# Reading a minibinder's interface with a lipocalin-like protein

The target is a lipocalin-like domain-containing protein from Oxalobacteraceae: MKHLDLLRQLCRIALIAWVFLIGTNAASAADNSDIYGRWRITKVLGAADVTAMSDKQARALIGKAVVIEPNVFVFNGEKCDAPGYKRTSQDLILSFREEGHASSAKMGLPDPVTSIDAGCTHIFLKKPQVLVIHWDGFYFDAVRQR

The starting design is a 73-residue minibinder: PPVEVFVREPQRIPVITVPYTLGDREFEIVIERVPGVPRVAARLYEVLGDRLVERGAREVPLADQVEFVFDVP

The site centres on a target loop running from A48 to S54. The binder's first strand lies along it, with backbone hydrogen bonds from F6 to target T51 and from R8 to target D49. Binder V5, V7, V18 and I31 gather around target V50, while binder I16 rests on target H101.

All structures and binding outcomes here are computed predictions, not measurements. Each mutant is made from, and compared with, the best design so far, called the parent.

## The target loop and the strands around it

The first mutant changes F to Y at position 6 and P to G at position 19. F6 lies against target A52, M53 and S54, while P19, in strand 2, has no lasting contact. With both in place, predicted binding is stronger, and this mutant becomes the parent. Y6 keeps the old contacts, the pose shifts, G19 forms a backbone hydrogen bond with target D5, and I16 reaches target D49. Glycine has the backbone NH that proline lacks, which may help, but this pair alone cannot assign credit.

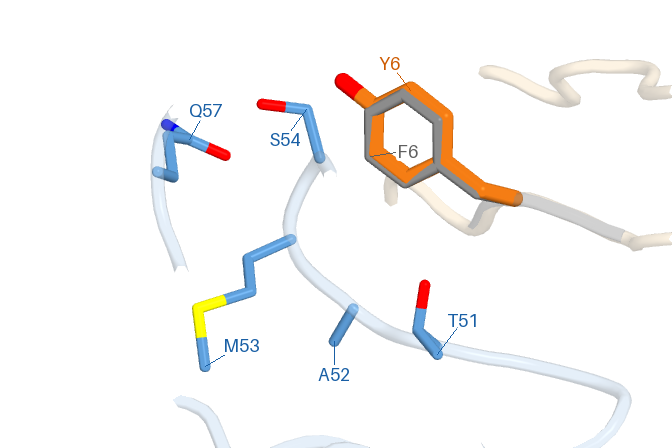
F to Y at position 6 beside target T51 to S54 and Q57, with the old binder laid onto the new pose (old side chain gray, new orange, target blue). Here and below, any dashes link polar atoms that lie close in one sampled model; the text goes by what most predictions agree on, which may be fewer bonds.

Next comes I to V at position 31, in strand 3, where isoleucine touches target V50. Versus the parent, this mutant is predicted to bind worse. The pose shifts and V31 only grazes V50, suggesting that valine, one carbon shorter, lacks the reach.

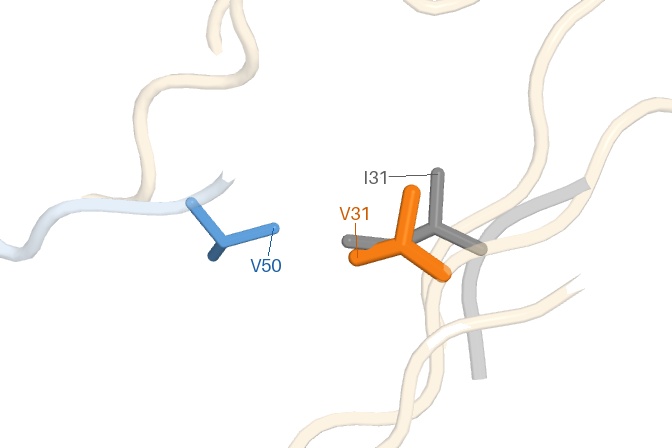
I to V at position 31, with target V50.

R to F at position 8 comes with T to W at position 21. Binder R8 packs against target A47 and T51, hydrogen-bonds to T51 and forms a salt bridge with D55; T21 pairs backbones with target H3. In silico, the changes should lower affinity. Both backbone bonds survive, and F8, W21 and T17 touch target D55, H3 and R8 respectively, but I16 leaves D49. Phenylalanine cannot make arginine's polar contacts, a plausible part of the loss.

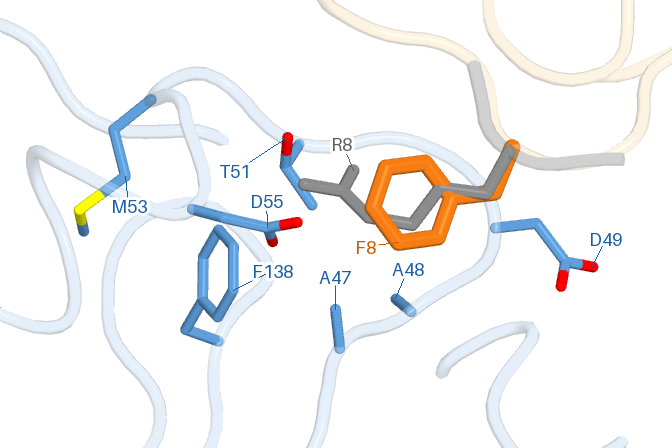
R to F at position 8, with target A47, D49, T51 and D55.

Y to F at position 6 restores the original ring over target A52, M53 and S54. The computed outcome is no real change in binding, and the parent keeps Y6. The contacts are the same, so the hydroxyl seems dispensable and the earlier gain probably comes from G19.

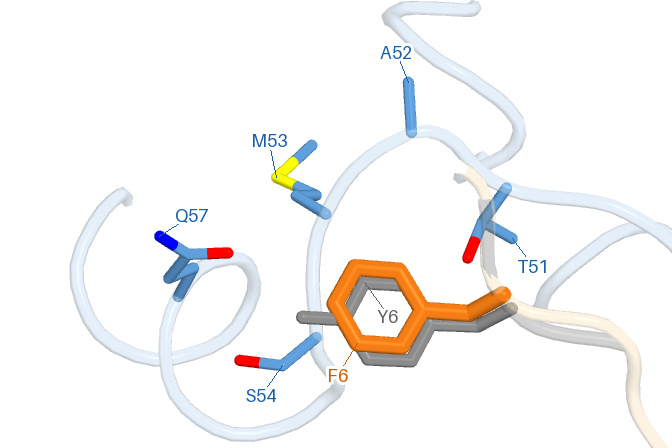
Y to F at position 6, with target T51 to S54.

V to L at position 5 and R to H at position 8 alter a neighbour of target V50 and the partner of target D55. Introducing both is predicted to keep affinity about level, and neither is carried forward. L5 still touches V50. H8 lacks the salt bridge but retains the A47 packing and the hydrogen bonds to D49 and T51. These may matter more than charge, unless L5 masks a loss.

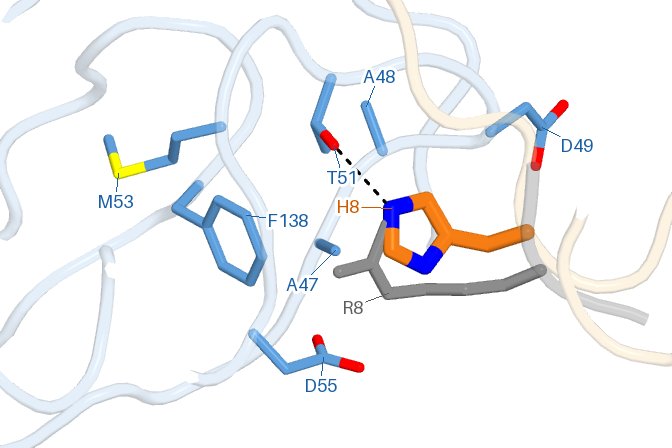
R to H at position 8, with target A47, D49, T51 and D55.

## Along strands 1 and 2

T to Q at position 21 is paired with L to H at position 22. T21 bonds to the backbone of target H3, and L22 brushes target M1 and K2. With these in place, modelled binding is far weaker. The binder moves, leaving Q21 and H22 with faint contacts to target C120 and E78, and I16 off D49. Losing the pairing with the target's N-terminal segment may contribute.

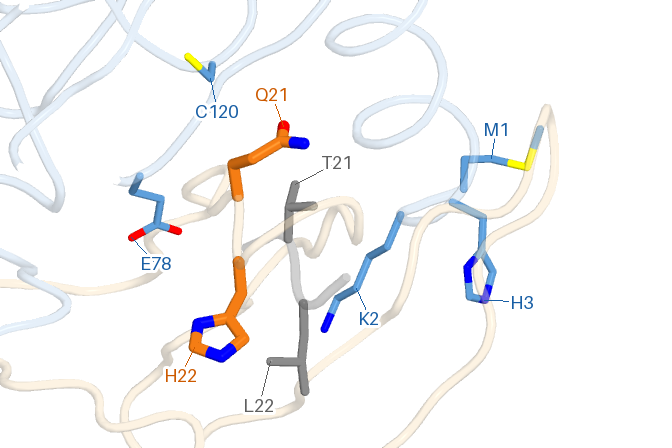
T to Q at position 21 and L to H at position 22, with target M1, K2, H3, E78 and C120.

Another mutant combines R to Q at position 8 with V to W at position 18. Binder R8 engages target A47, D49, T51 and D55, and V18 sits among target L4, L6 and V50. Versus the parent, it is predicted to bind far worse. No reliable pose emerges; tryptophan may overfill the valine's space, but no contacts confirm this.

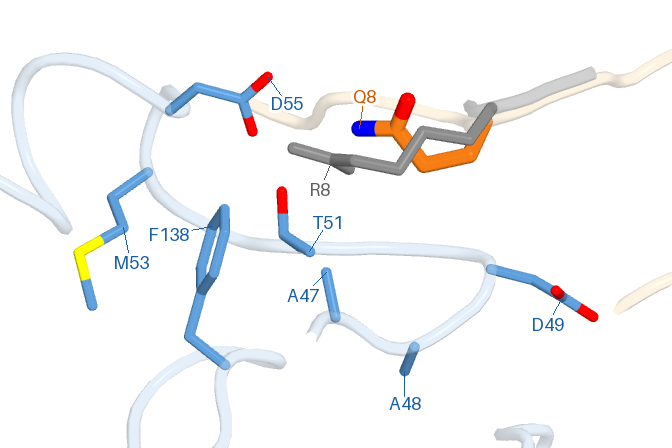
R to Q at position 8, with target A47, D49, T51 and D55.

Y to H at position 6 and I to K at position 16 replace the ring over target A52 to S54 and the side chain against target D49, V50 and H101. In silico, they should lower affinity sharply. The binder cannot be placed with confidence. Both changes make packing residues more polar, and either could be responsible.

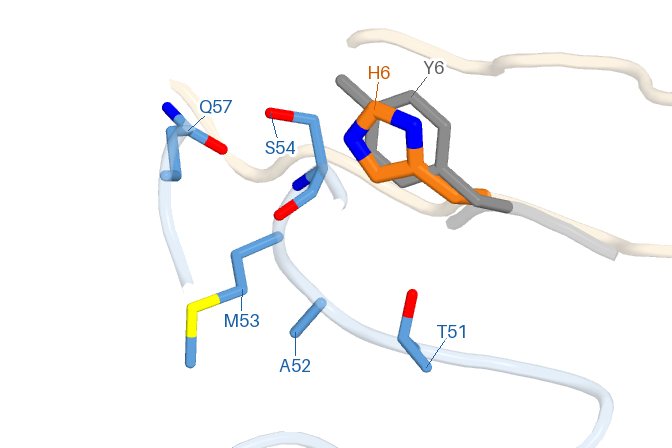
Y to H at position 6, with target T51 to S54.

R to Y at position 8 alone replaces the arginine spanning target A47, T51 and D55. The predicted outcome is a loss of binding. Y8 keeps the D49 backbone bond, touches T51 and hydrogen-bonds to D55. Like phenylalanine, and unlike histidine, it loses the T51 hydrogen bond and A47 packing, which points to those contacts as valuable.

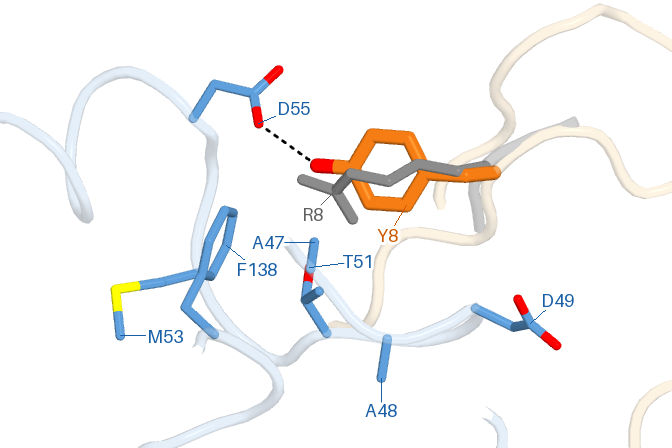
R to Y at position 8, with target A47, D49, T51 and D55.

## The rim and its neighbouring strands

Q to R at position 65 changes a strand 6 residue with no stable target contact. Introducing it is expected to leave affinity about the same, so the parent stands. R65 forms a salt bridge with target D55, perhaps adding little because binder R8 already pairs with that charge.

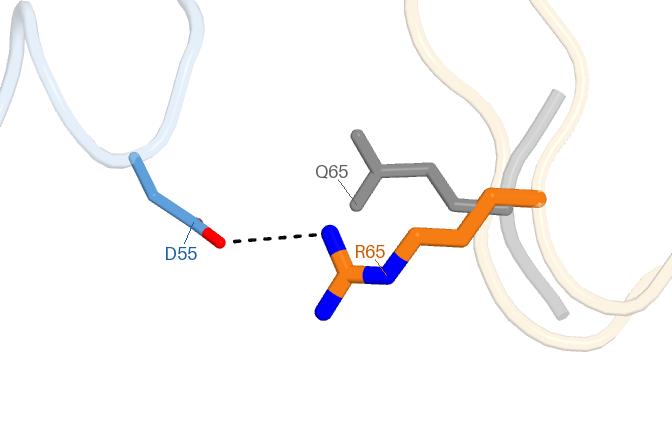
Q to R at position 65, with target D55.

Q to A at position 65 trims the same unengaged glutamine. With alanine in place, predicted binding is weaker. A65 makes no lasting contact either, so the contacts do not explain the loss.

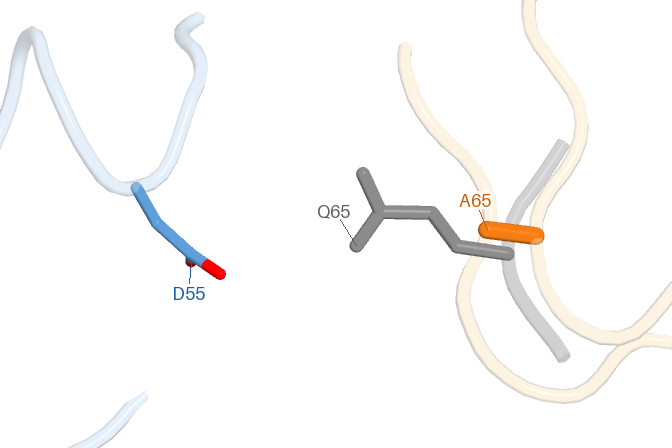
Q to A at position 65, with target D55.

V to S at position 5 and Y to R at position 20 replace residues touching target V50 and K2, respectively. Versus the parent, this mutant is modelled to bind far worse. S5 only skims V50 and T51, R20 meets target A52 and hydrogen-bonds to the T51 backbone, and I16 loses D49. Thinner hydrophobic cover on V50 is one likely cost.

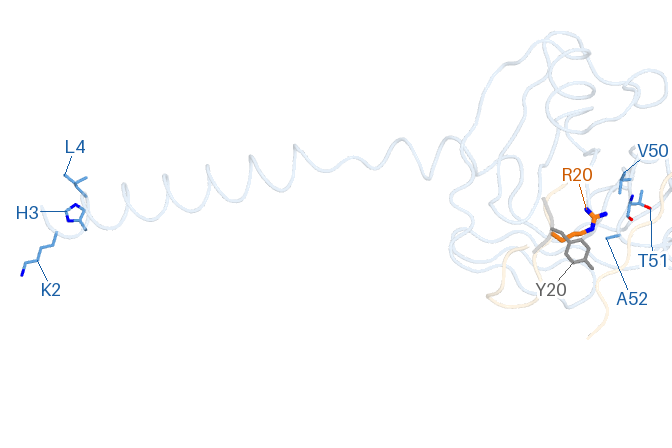
Y to R at position 20, with target K2, T51 and A52.

Y to N at position 6 comes with T to I at position 17. Y6 covers target A52 to S54, while T17 grazes target H101. In silico, the pair should greatly lower affinity. The pose is too uncertain to read; losing the broad ring is a reasonable suspect, though I17 cannot be excluded.

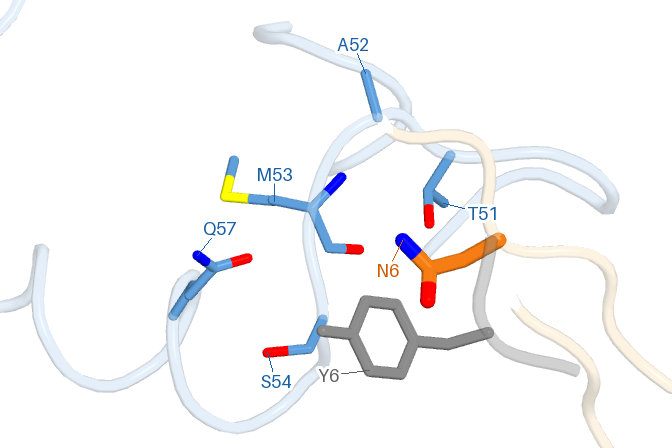
Y to N at position 6, with target T51 to S54.

Y to Q at position 20 accompanies V to Y at position 47. Y20 leans on target K2, and V47, in strand 4, has no regular partner. The computed outcome is a loss of binding. The pose shifts, Q20 meets target A52, I16 leaves D49, and Y47 stays unengaged. Removing the ring at position 20 may unsettle the binder's seating.

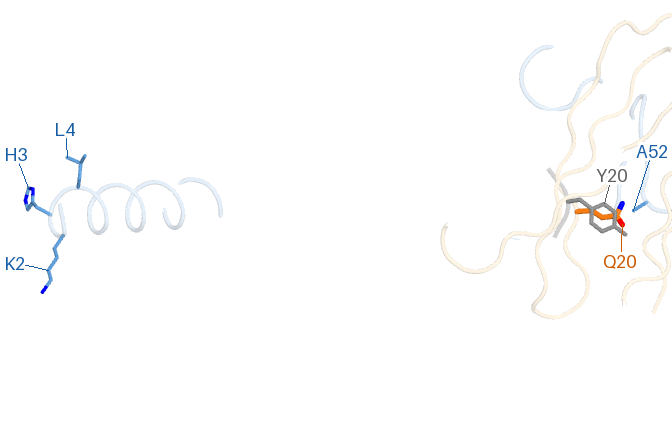
Y to Q at position 20, with target K2, H3, L4 and A52.

I to L at position 16 now joins Y to Q at position 20. I16 touches target D49, V50 and H101, and Y20 touches K2. Introducing both lowers predicted affinity steeply. Q20 again meets A52, while L16 keeps V50 and H101 but not D49. The larger drop hints that isoleucine's shape matters, although neither change is tested alone.

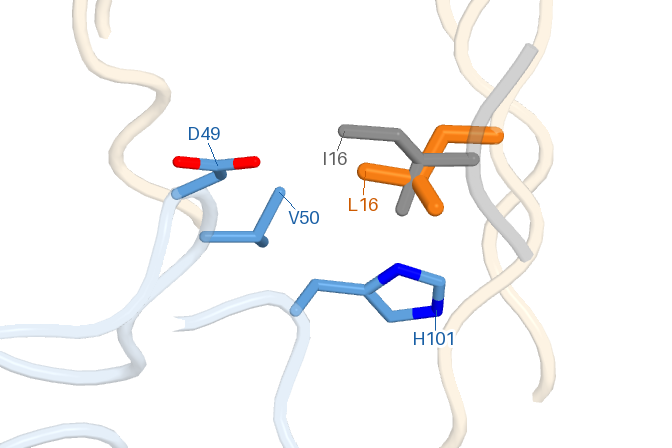
I to L at position 16, with target D49, V50 and H101.

V to W at position 47 enlarges a binder residue with no persistent contact. With it in place, predicted binding is about the same, and the parent is retained. W47 reaches target R12, an outlying contact that apparently adds little.

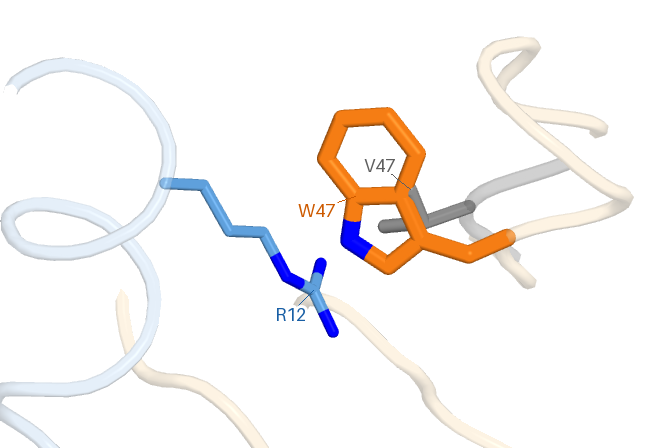
V to W at position 47, with target R12.

## Around target V50 and the binder's loop

V to I at position 5 adds a carbon to a side chain touching target V50. Versus the parent, this mutant is predicted to bind better, and it becomes the new parent. I5 has the same partner, so the gain may reflect a snugger fit from a larger side chain that keeps the beta-branching strands favor.

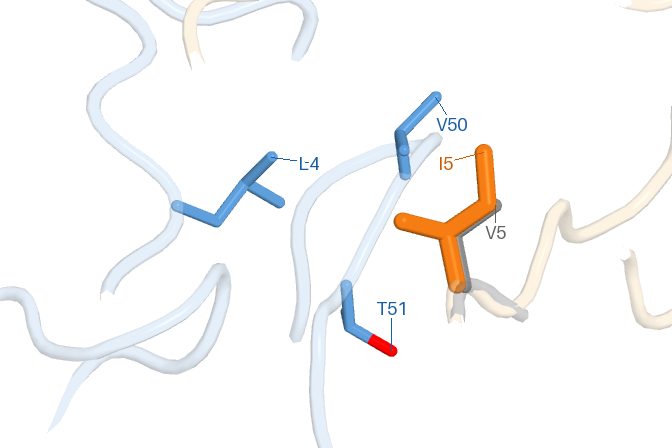
V to I at position 5, with target L4, V50 and T51.

P to D at position 10 is combined with I to V at position 31. P10 is a loop residue without a steady partner, and I31 touches target V50. In silico, the pair should lower affinity. D10 sits against the like-charged target D49, V31 again scarcely reaches V50, and binder R8 loses target A47. Repulsion is plausible, but V31 is already unfavorable alone in the earlier parent.

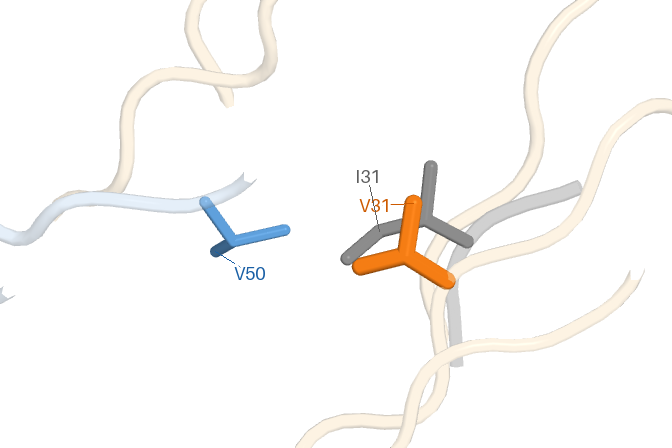
I to V at position 31, with target V50.

R to I at position 12 changes a binder loop residue with no sustained target contact. The predicted outcome is a loss of binding. I12 is likewise unengaged, so the contacts offer no explanation.

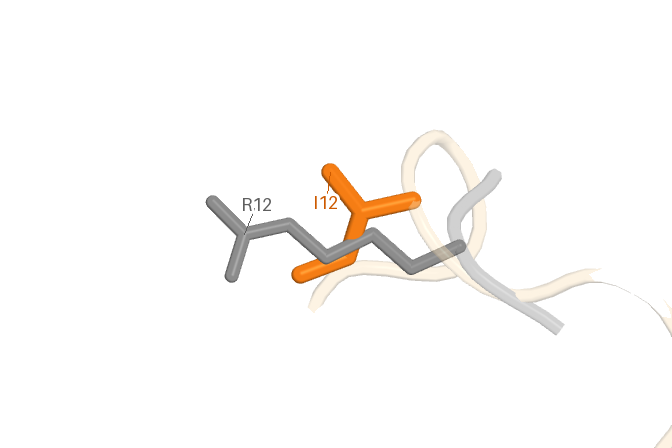
R to I at position 12, with no target residue close enough to draw.

## The whole interface

The best design carries F to Y at position 6, P to G at position 19 and V to I at position 5: PPVEIYVREPQRIPVITVGYTLGDREFEIVIERVPGVPRVAARLYEVLGDRLVERGAREVPLADQVEFVFDVP

It is predicted to bind far better than the starting design, with a confidently modelled interface in which binder Y20 now rests on target A52.

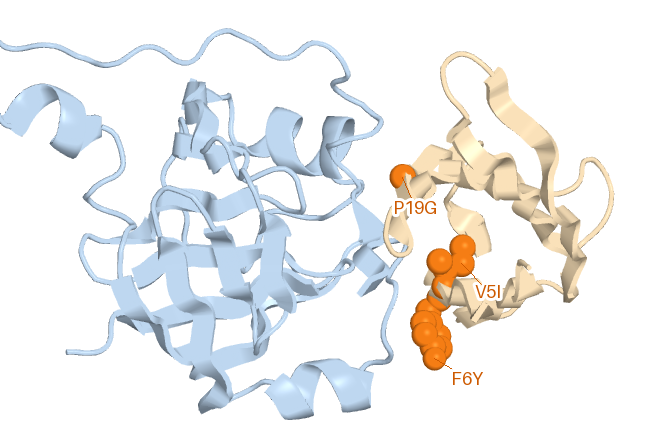
The final complex, with the target pale blue, the binder pale orange and side chains that differ from the start as orange spheres.

The predictions favor a binder strand paired with the backbone of target D49 and T51, and a hydrophobic collar around target V50 built from I5, V7, I16, V18 and I31. Isoleucine outperforms valine at positions 5 and 31. Position 6 suits tyrosine or phenylalanine over target A52 to S54. Position 8 suits a side chain that touches target A47 and hydrogen-bonds to T51, namely arginine or possibly histidine. Glycine appears preferable to proline at position 19.

The predictions disfavor tyrosine at position 8, alanine at 65 and isoleucine at 12. Paired changes warn, less certainly, against polar or very bulky residues in the collar, an acid beside target D49, and replacing binder residues 20 to 22. Extra rim contacts from positions 47 and 65 bring no predicted gain.